The target is a phosphotransferase system mannitol/fructose-specific IIA domain (Ntr-type) from an unclassified Treponema.

Target sequence: MLTDYITPSDINLNLESTDKEEAFAELTEMLVKKCPGLNRTEYMKAVTERENKCSTAVFPKVAVPHAVCDSASKTTIVVGISHDGIEFEPLESADNTNPVVNIIFQIVFERENTGSHLNVLRDILYIVSKPEFYEKILTLKTQKEIFDLFTELEY

Starting minibinder sequence: QFFFYFKNSSEAKELFEKFEKFAKSNKPPGKEDEELVIPVLKKLFGFSDEEIEKITKSFLKDKPNNEDFFYGVYRLLKILYVDFQ

Predicted complex (target, then binder):
């Protein structure tokens, strides 16, 4: 379940960042605090390269930027909220508009753990499949309220 | 490992071929791709029938925004294909 990976303190209620690269850096500071031994420079390179291969803005208002890092001691997730939104690239080359992302699940995967990779993305998919997610997430004002929403939606 | 199982399983071989076609496409999913979503949720992500019902309930019945979620599942398949090449 997603709430096996995060605590309320892993939720940034309003990112100061205005673009994707700024948001990656802001959320990486949370990741390095949460994931012992994670190399900041390694992760920033890896997540940027992975995002450039194929955009992770896969659901309405939602992106899942992620990378595998040798320095990651455990699979780690942090969540960033941007009320103003952050532009990502579209996945379909024929799309004329860049998606605006309000909710970022930023992830580092430990090496050689394919199981956690699928489980994290499955757990995110399940939560964001719920209409209540989109109705409530941007109206909540505390880390605990958002965490409690995730707990409610994952059942 | 994971794609190896799909690729070499007689049960899942047709599903993998459709999945690979989606993953290589630069276009949004079409009508022929609609039947892929449930097998992907079940076989790839291991959702139960009850979980799949909850996932699809609002998007299959009223169809006001089901294309957005359907496209989201398809897009997630694309990023998994890139991840596990």
């Amino acid at each position: 379940m997603l709430t096996d990976y995060i605590t309320p303190s892993d939720i940034n209620l309003n990112l100061e960042s205005t673009d994707k690269e700024e948001a990656f850096a802001e959320l990486t500071e949370m990741l390095v605090k949460k994931c012992p031994g994670l190399n900041r420079t390694e992760y920033m390179k890896a997540v940027t390269e992975r995002e450039n291969k194929c955009s992770t803005a896969v659901f309405p208002k939602v992106a899942v930027p992620h990378a595998v890092c040798d320095s990651a001691s455990k699979t780690t997730i942090v969540v960033g909220i941007s009320h103003d939104g952050i532009e990502f690239e579209p996945l379909e080359s024929a799309d004329n508009t860049n998606p605006v992302v309000n909710i970022i699940f930023q992830i580092v995967f430990e090496r050689e753990n394919t199981g956690s990779h699928l489980n994290v993305l499955r757990d995110i998919l399940y939560i964001v499949s719920k209409p209540e997610f989109y109705e409530k997430i941007l109206t909540l004002k505390t880390q605990k309220e958002i965490f409690d929403l995730f707990t409610e939606l994952e059942y | 490992q994971f794609f190896f199982y799909f690729k070499n399983s007689s049960e899942a071989k047709e599903l993998f071929e459709k999945f690979e076609k989606f993953a290589k496409s630069n276009k949004p999913p079409g009508k022929e791709d609609e039947e892929l979503v449930i097998p992907v949720l079940k076989k790839l992500f291991g959702f139960s029938d009850e979980e799949i019902e909850k996932i699809t309930k609002s998007f299959l019945k009223d169809k006001p925004n089901n294309e957005d979620f359907f496209y989201g599942v398809y897009r997630l398949l694309k990023i998994l294909y890139v991840d596990f090449q």

All structures and binding outcomes here are computed predictions, and none has been checked by experiment.

The first candidate carries F69→H and D83→N. Basically, the pair pushes predicted binding sharply downward. In the starting design, the binder's F69 lies against target F59, L125 and S129, while its D83 forms a salt bridge with target R50 and hydrogen bonds with H66 and H117. Both sit in helix 4. Histidine is more polar than phenylalanine and asparagine has no charge, so either could be costly, but the candidate cannot be placed reliably on the target.

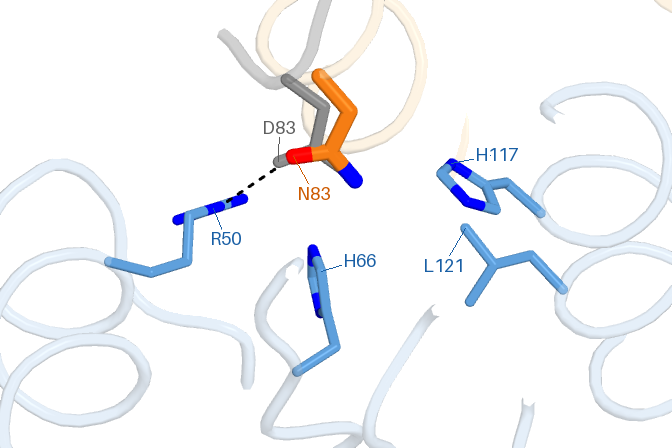
D83→N, with the old side chain in gray, the new one in orange, and target R50, H66, H117 and L121 in blue. These views use one predicted model apiece and draw its polar contacts as dashes; the text counts only contacts that most of the models share.

L41→V with L76→W is evaluated for predicted binding, and the call is unfavorable. Both binder leucines touch target L125. The shorter V41 in helix 2 no longer reaches the target, while W76 in helix 4 spreads across target V58, F59, V64, L121, I124, L125 and V128 and hydrogen bonds to the L121 backbone. Binder F69 loses L125 too. The wider hydrophobic footprint apparently fails to make up for what is disturbed.

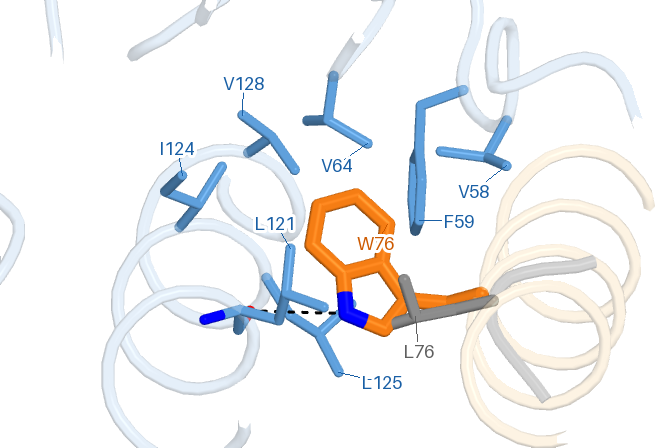
L76→W among target V58, F59, V64, L121, I124, L125 and V128.

Engineered into the starting design, F47→L, S58→D and R75→T greatly loosen predicted binding. The binder's loop residue F47 covers target R122, L125 and Y126, whereas leucine only grazes R122. In helix 3, D58 gives up serine's contact with target P131 and just brushes K130. T75 hydrogen bonds to the target's V58 backbone but lacks arginine's salt bridge to E92. Thinner coverage of L125 and Y126 may be part of the cost.

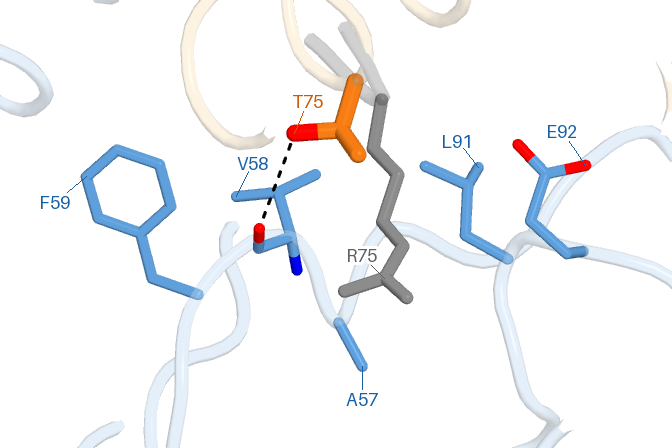
R75→T beside target A57, V58, F59, L91 and E92.

Basically, F45→Y with R75→W sends predicted binding far downward. Binder F45, in helix 2, rests on target R122 and L125, but the tyrosine meets L118 instead. W75 still touches target V58, L91 and E92, with no charge for a salt bridge. Binder L41 also leaves L125, and F47 and E51 leave Y126, which suggests a poorer fit along that target helix.

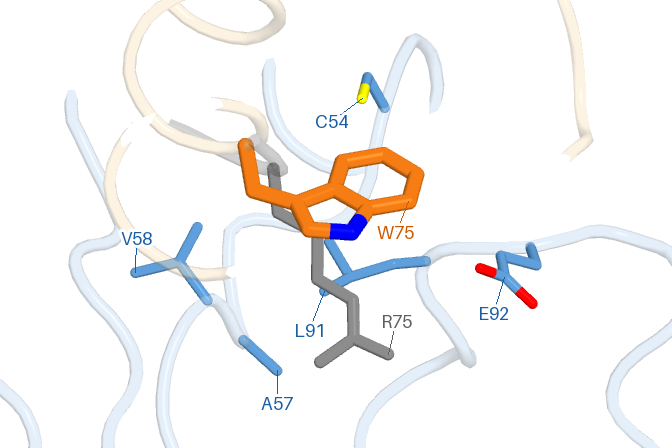
R75→W with target C54, A57, V58, L91 and E92.

For F69→M, I79→E and D83→S, all in helix 4, the predicted effect on binding is strongly unfavorable. No dependable complex emerges. The mutations remove the ring lying on target F59 and L125, put a charge where isoleucine meets target V58, and take away the acidic partner of target R50. Their separate costs are unknown.

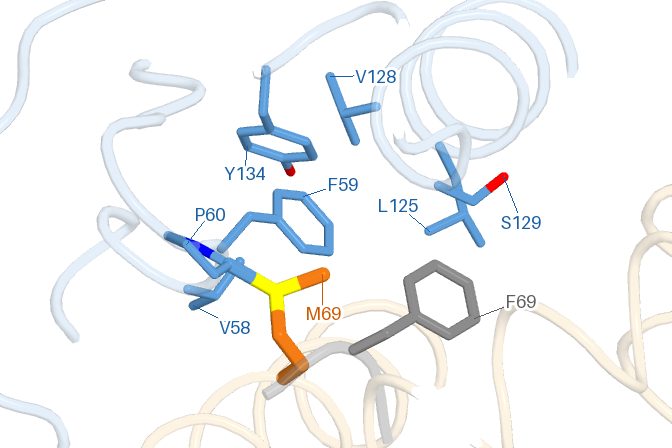
F69→M near target V58, F59, P60, L125, V128, S129 and Y134.

Introducing L41→K, F47→L and F59→L weakens predicted binding severely, and the binder's position becomes uncertain. Binder L41 and F47 both cover target L125, a nonpolar surface that probably suits neither a charged lysine nor a smaller partner. The binder's own F59, in helix 3, has no regular target contact, so any effect there may act through the fold.

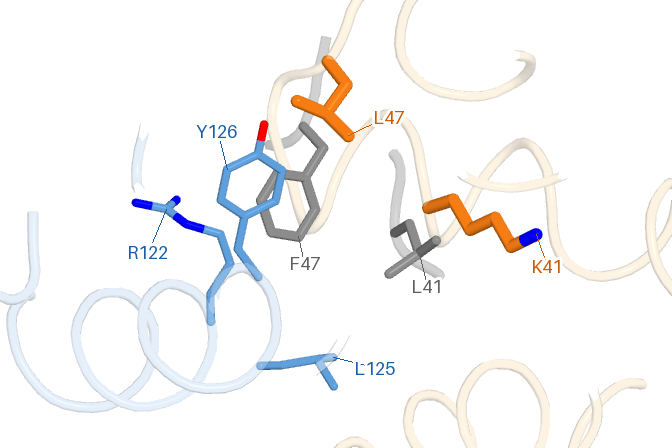
F47→L and L41→K beside target R122, L125 and Y126.

Basically, R75→M with D83→F moves predicted binding downward. M75 loses arginine's hold on target V58, L91 and E92. F83 trades the R50 salt bridge for contacts with target V64, H66, I107, F109 and L121, plus a hydrogen bond from its backbone to H66. The binder shifts, pulling its L41 off target L125 and its F45 off R122. A ring can find nonpolar company here, but seemingly at a price elsewhere.

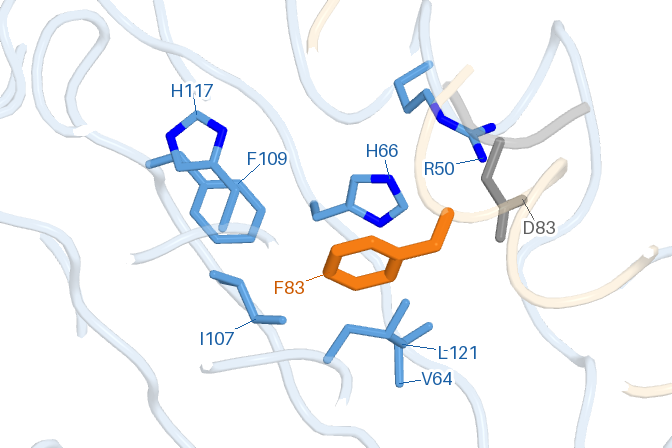
D83→F, with the old binder overlaid on the new pose, among target R50, V64, H66, I107, F109, H117 and L121.

F2→Q with P39→E is assessed for predicted binding, and the call is favorable. Binder F2, in the opening loop, touches target L118, but Q2 makes no lasting contact, and neither residue at position 39 does. Binder F45 picks up L118, while R75 exchanges its E92 salt bridge for a hydrogen bond to the target's V58 backbone. The contacts do not clearly explain the gain, though replacing proline may steady helix 2. Both mutations carry forward in the best design so far.

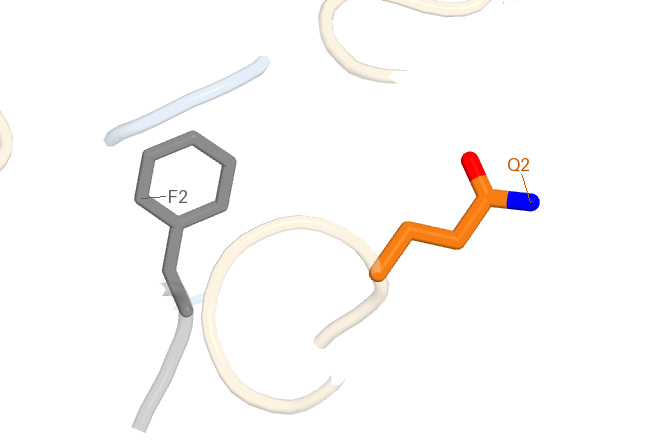
F2→Q, with the old binder overlaid on the new pose and no target residue near enough to draw.

Engineered into the best design so far, R75→M and L80→H substantially loosen predicted binding. M75 keeps target V58 and L91 but loses the backbone hydrogen bond. Binder L80, also in helix 4, rests against target L121, whereas histidine meets L118 instead. A polar ring is probably a poor match for this pair of target leucines.

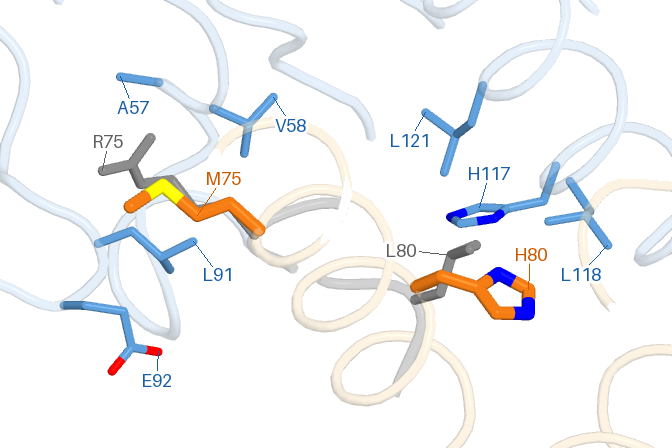
R75→M and L80→H with target A57, V58, L91, E92, H117, L118 and L121.

Basically, F69→H, L76→A and K78→Y push predicted binding downward. H69 leaves target F59, L125 and S129 for Y134, and the small A76 only skims V58, F59 and L125. Y78 touches target C54 and L91 but drops the salt bridge that lysine makes with E92 in the best design so far. Although binder R75 takes over that bridge, helix 4 seems to leave the nonpolar surface underfilled.

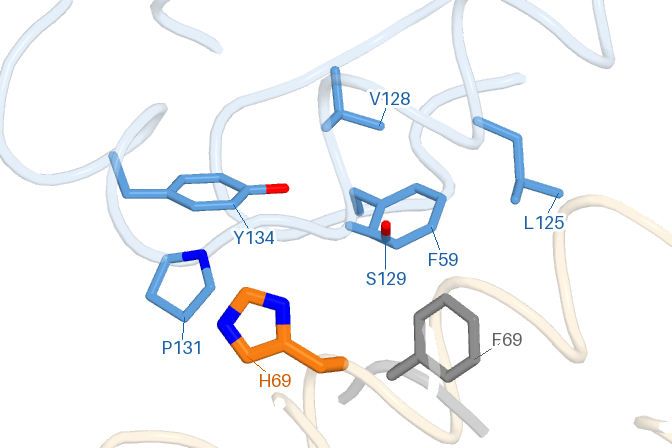
F69→H near target F59, L125, V128, S129, P131 and Y134.

The candidate with F3→L, S58→V and D83→L draws a strongly unfavorable binding prediction. Its placement is too uncertain to read new contacts. Binder F3 normally touches target L118, and S58 meets P131. Leucine at 83 can reproduce neither aspartate's salt bridge to target R50 nor its hydrogen bonds to H66 and H117, a plausible contributor.

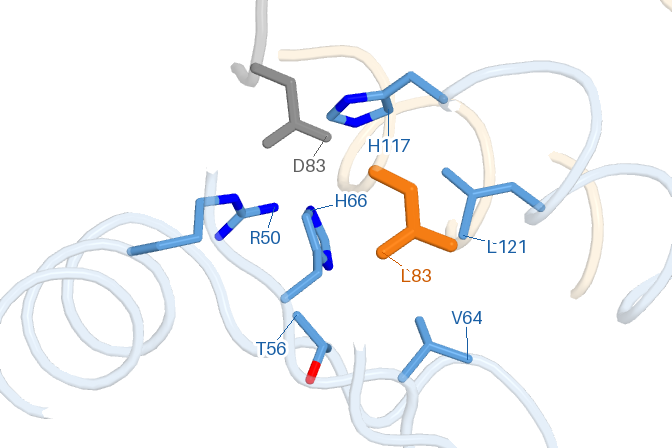
D83→L, with the variant overlaid on the earlier pose, near target R50, T56, V64, H66, H117 and L121.

Added to the best design so far, F69→Y, R75→H and D83→N greatly weaken predicted binding, leaving no trustworthy bound model. Each looks conservative. However, tyrosine brings a hydroxyl toward target F59 and L125, histidine has less reach than arginine toward V58 and L91, and asparagine offers R50 no countercharge. Chemical resemblance does not rescue this combination.

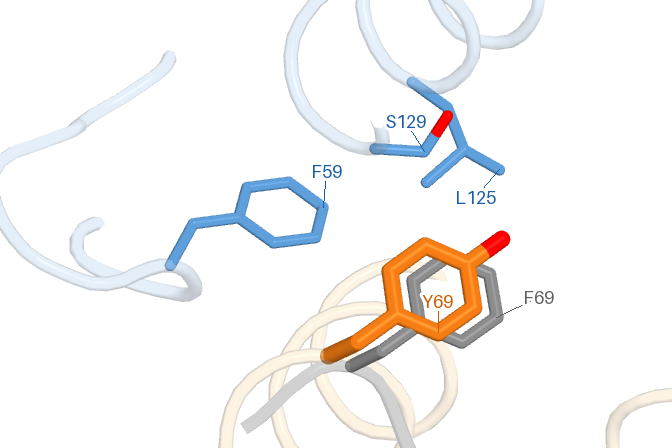
F69→Y beside target F59, L125 and S129.

Basically, F45→E with E51→H lowers predicted binding. Binder F45 covers target L118, R122 and L125, while glutamate merely brushes L118 and forms no salt bridge with R122. In helix 3, H51 moves from target Y126 to R122. Binder L41 loses L125 and F47 loses Y126, suggesting that this patch needs hydrophobic cover more than an opposing charge.

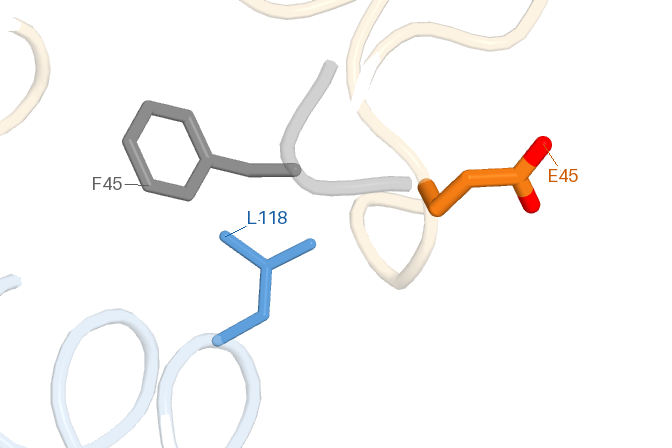
F45→E near target L118, with the old binder overlaid on the new pose.

F47→W with I79→K is evaluated next, and the predicted effect on binding is very unfavorable. No reliable arrangement is found. Tryptophan may be too bulky where phenylalanine fits against target R122, L125 and Y126. Lysine replaces a nonpolar contact with target V58 and could bring positive charge close to R50.

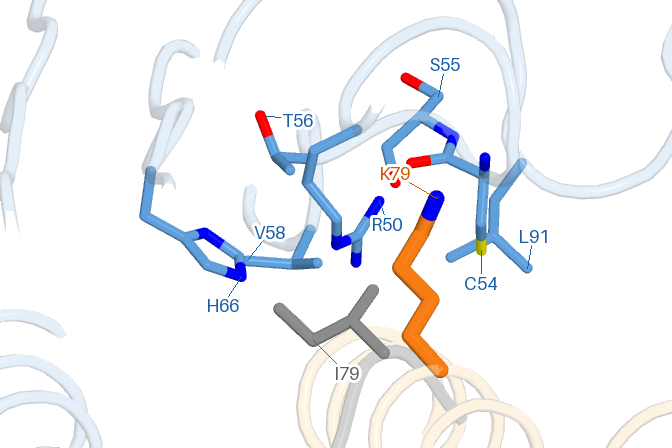
I79→K, with the variant overlaid on the earlier pose, among target R50, C54, S55, T56, V58, H66 and L91.

Built into the best design so far, Q1→T and I55→W markedly loosen predicted binding. The binder's first residue loses only a glancing contact with target T114 and G115. In helix 3, I55 sits against target Y126 and S129, yet the larger tryptophan hardly reaches S129. Binder F47 loses L125 and S58 loses P131, as though the ring holds this side of the binder away.

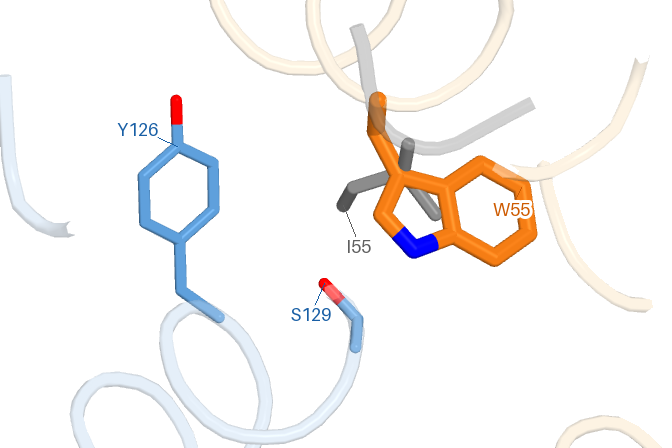
I55→W beside target Y126 and S129.

Basically, R75→V with D83→Y drives predicted binding steeply downward, and the complex cannot be modelled with confidence. Valine has no side-chain donor for the target's V58 backbone, and tyrosine puts a large neutral ring where aspartate meets target R50, H66 and H117. Helix 4 probably loses polar anchoring at both positions.

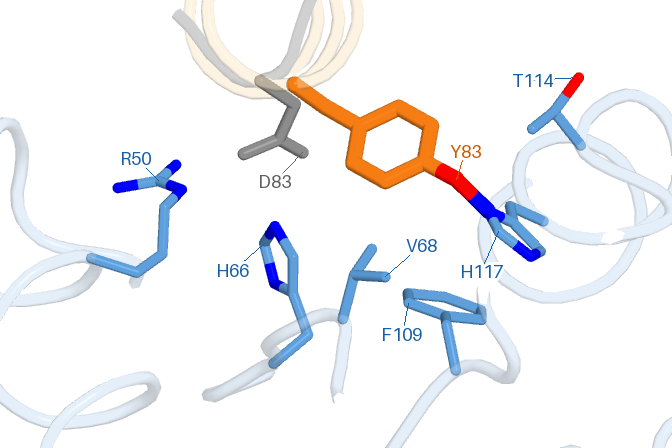
D83→Y near target R50, H66, V68, F109, T114 and H117.

For F45→Y, I55→L and D83→T, the call on predicted binding is strongly unfavorable. Y45 meets target L118 and L121 but leaves L125, which L55 now touches in place of S129. T83 hydrogen bonds to target R50 and H66, yet loses the salt bridge and H117. Binder D62 also approaches the like-charged target E135. Neutral hydrogen bonds may not replace aspartate's charge, though the other changes cloud that reading.

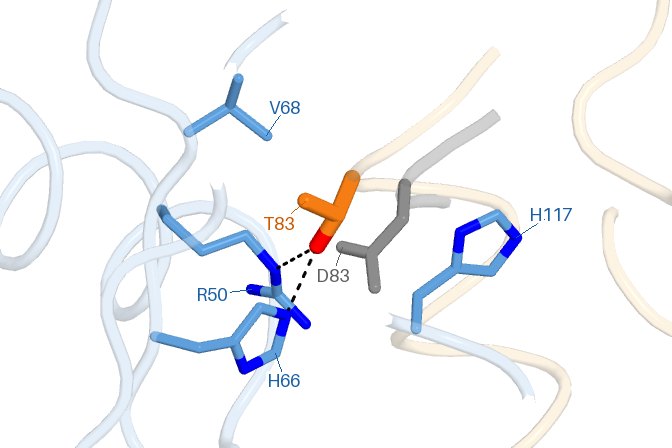
D83→T with target R50, H66, V68 and H117.

Engineered into the best design so far, K24→L, N65→M and I79→Q tighten predicted binding. L24 in helix 1 only grazes target E92, and the loop residue M65 makes no consistent contact. Where I79 touches just target V58, glutamine hydrogen bonds to R50 and the S55 backbone and lies against T56, V58 and H66. This likely helps offset the loss of the bridge between binder K78 and target E92, though Q79 is not tested alone. All three mutations join the best design so far.

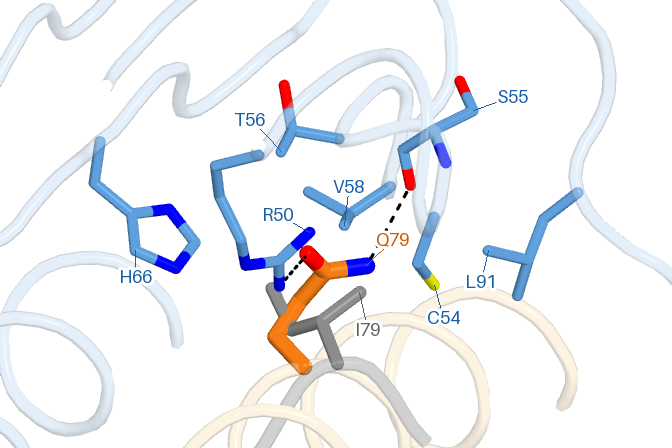
I79→Q among target R50, C54, S55, T56, V58, H66 and L91.

Basically, I55→Q with F69→I pushes predicted binding far downward. Q55 keeps target Y126 and adds hydrogen bonds to its backbone and to S129, while I69 touches S129 as phenylalanine does. Binder R75 loses its bond to the target's V58 backbone, and K78 moves from L91 to C54. These changes hardly explain so large a drop, and weaker packing within the binder is one possibility.

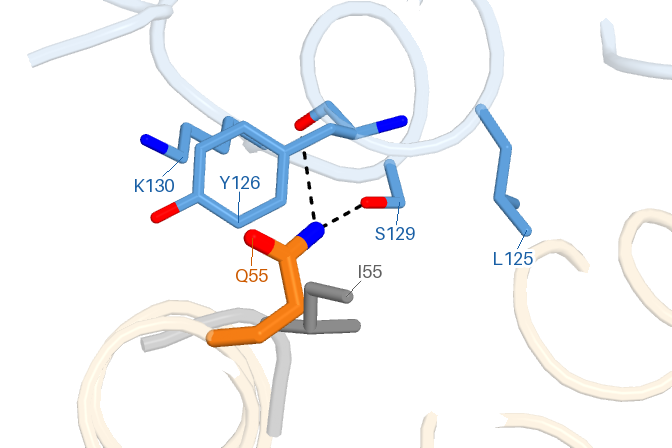
I55→Q beside target L125, Y126, S129 and K130.

The best design overall carries F2→Q, K24→L, P39→E, N65→M and I79→Q. It has a confidently modelled interface and is predicted to bind far better than the starting design.

Final sequence: QQFFYFKNSSEAKELFEKFEKFALSNKPPGKEDEELVIEVLKKLFGFSDEEIEKITKSFLKDKPMNEDFFYGVYRLLKQLYVDFQ

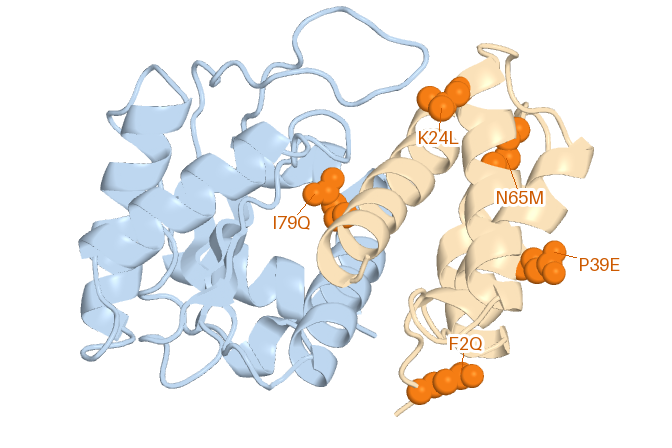
The final complex, with the target in pale blue, the binder in pale orange and the side chains that differ from the start as orange spheres.

For this target, the predictions favor hydrophobic cover along the helix bearing L118, L121, R122, L125 and Y126. The binder supplies it with leucines at 41, 76 and 80, phenylalanines at 3, 45 and 47, and isoleucine at 55. Phenylalanine at 69, near target S129, also appears worth keeping.

Around target R50, H66 and H117, they favor polar partners: aspartate at binder position 83 for the salt bridge and hydrogen bonds, and neutral glutamine at 79 to reach R50 and the S55 backbone. Arginine at binder position 75 lies along target V58 and L91 and bonds to the V58 backbone, while a salt bridge to E92 appears dispensable.

The predictions disfavor candidates that remove the charge at 83, put a charge at 79, shrink or add polarity to the hydrophobic positions, or introduce tryptophan at 47, 55, 75 or 76. Every candidate combines mutations, so these preferences are inferences, and extra contacts at one position seem to help only when the rest of the binder stays well seated.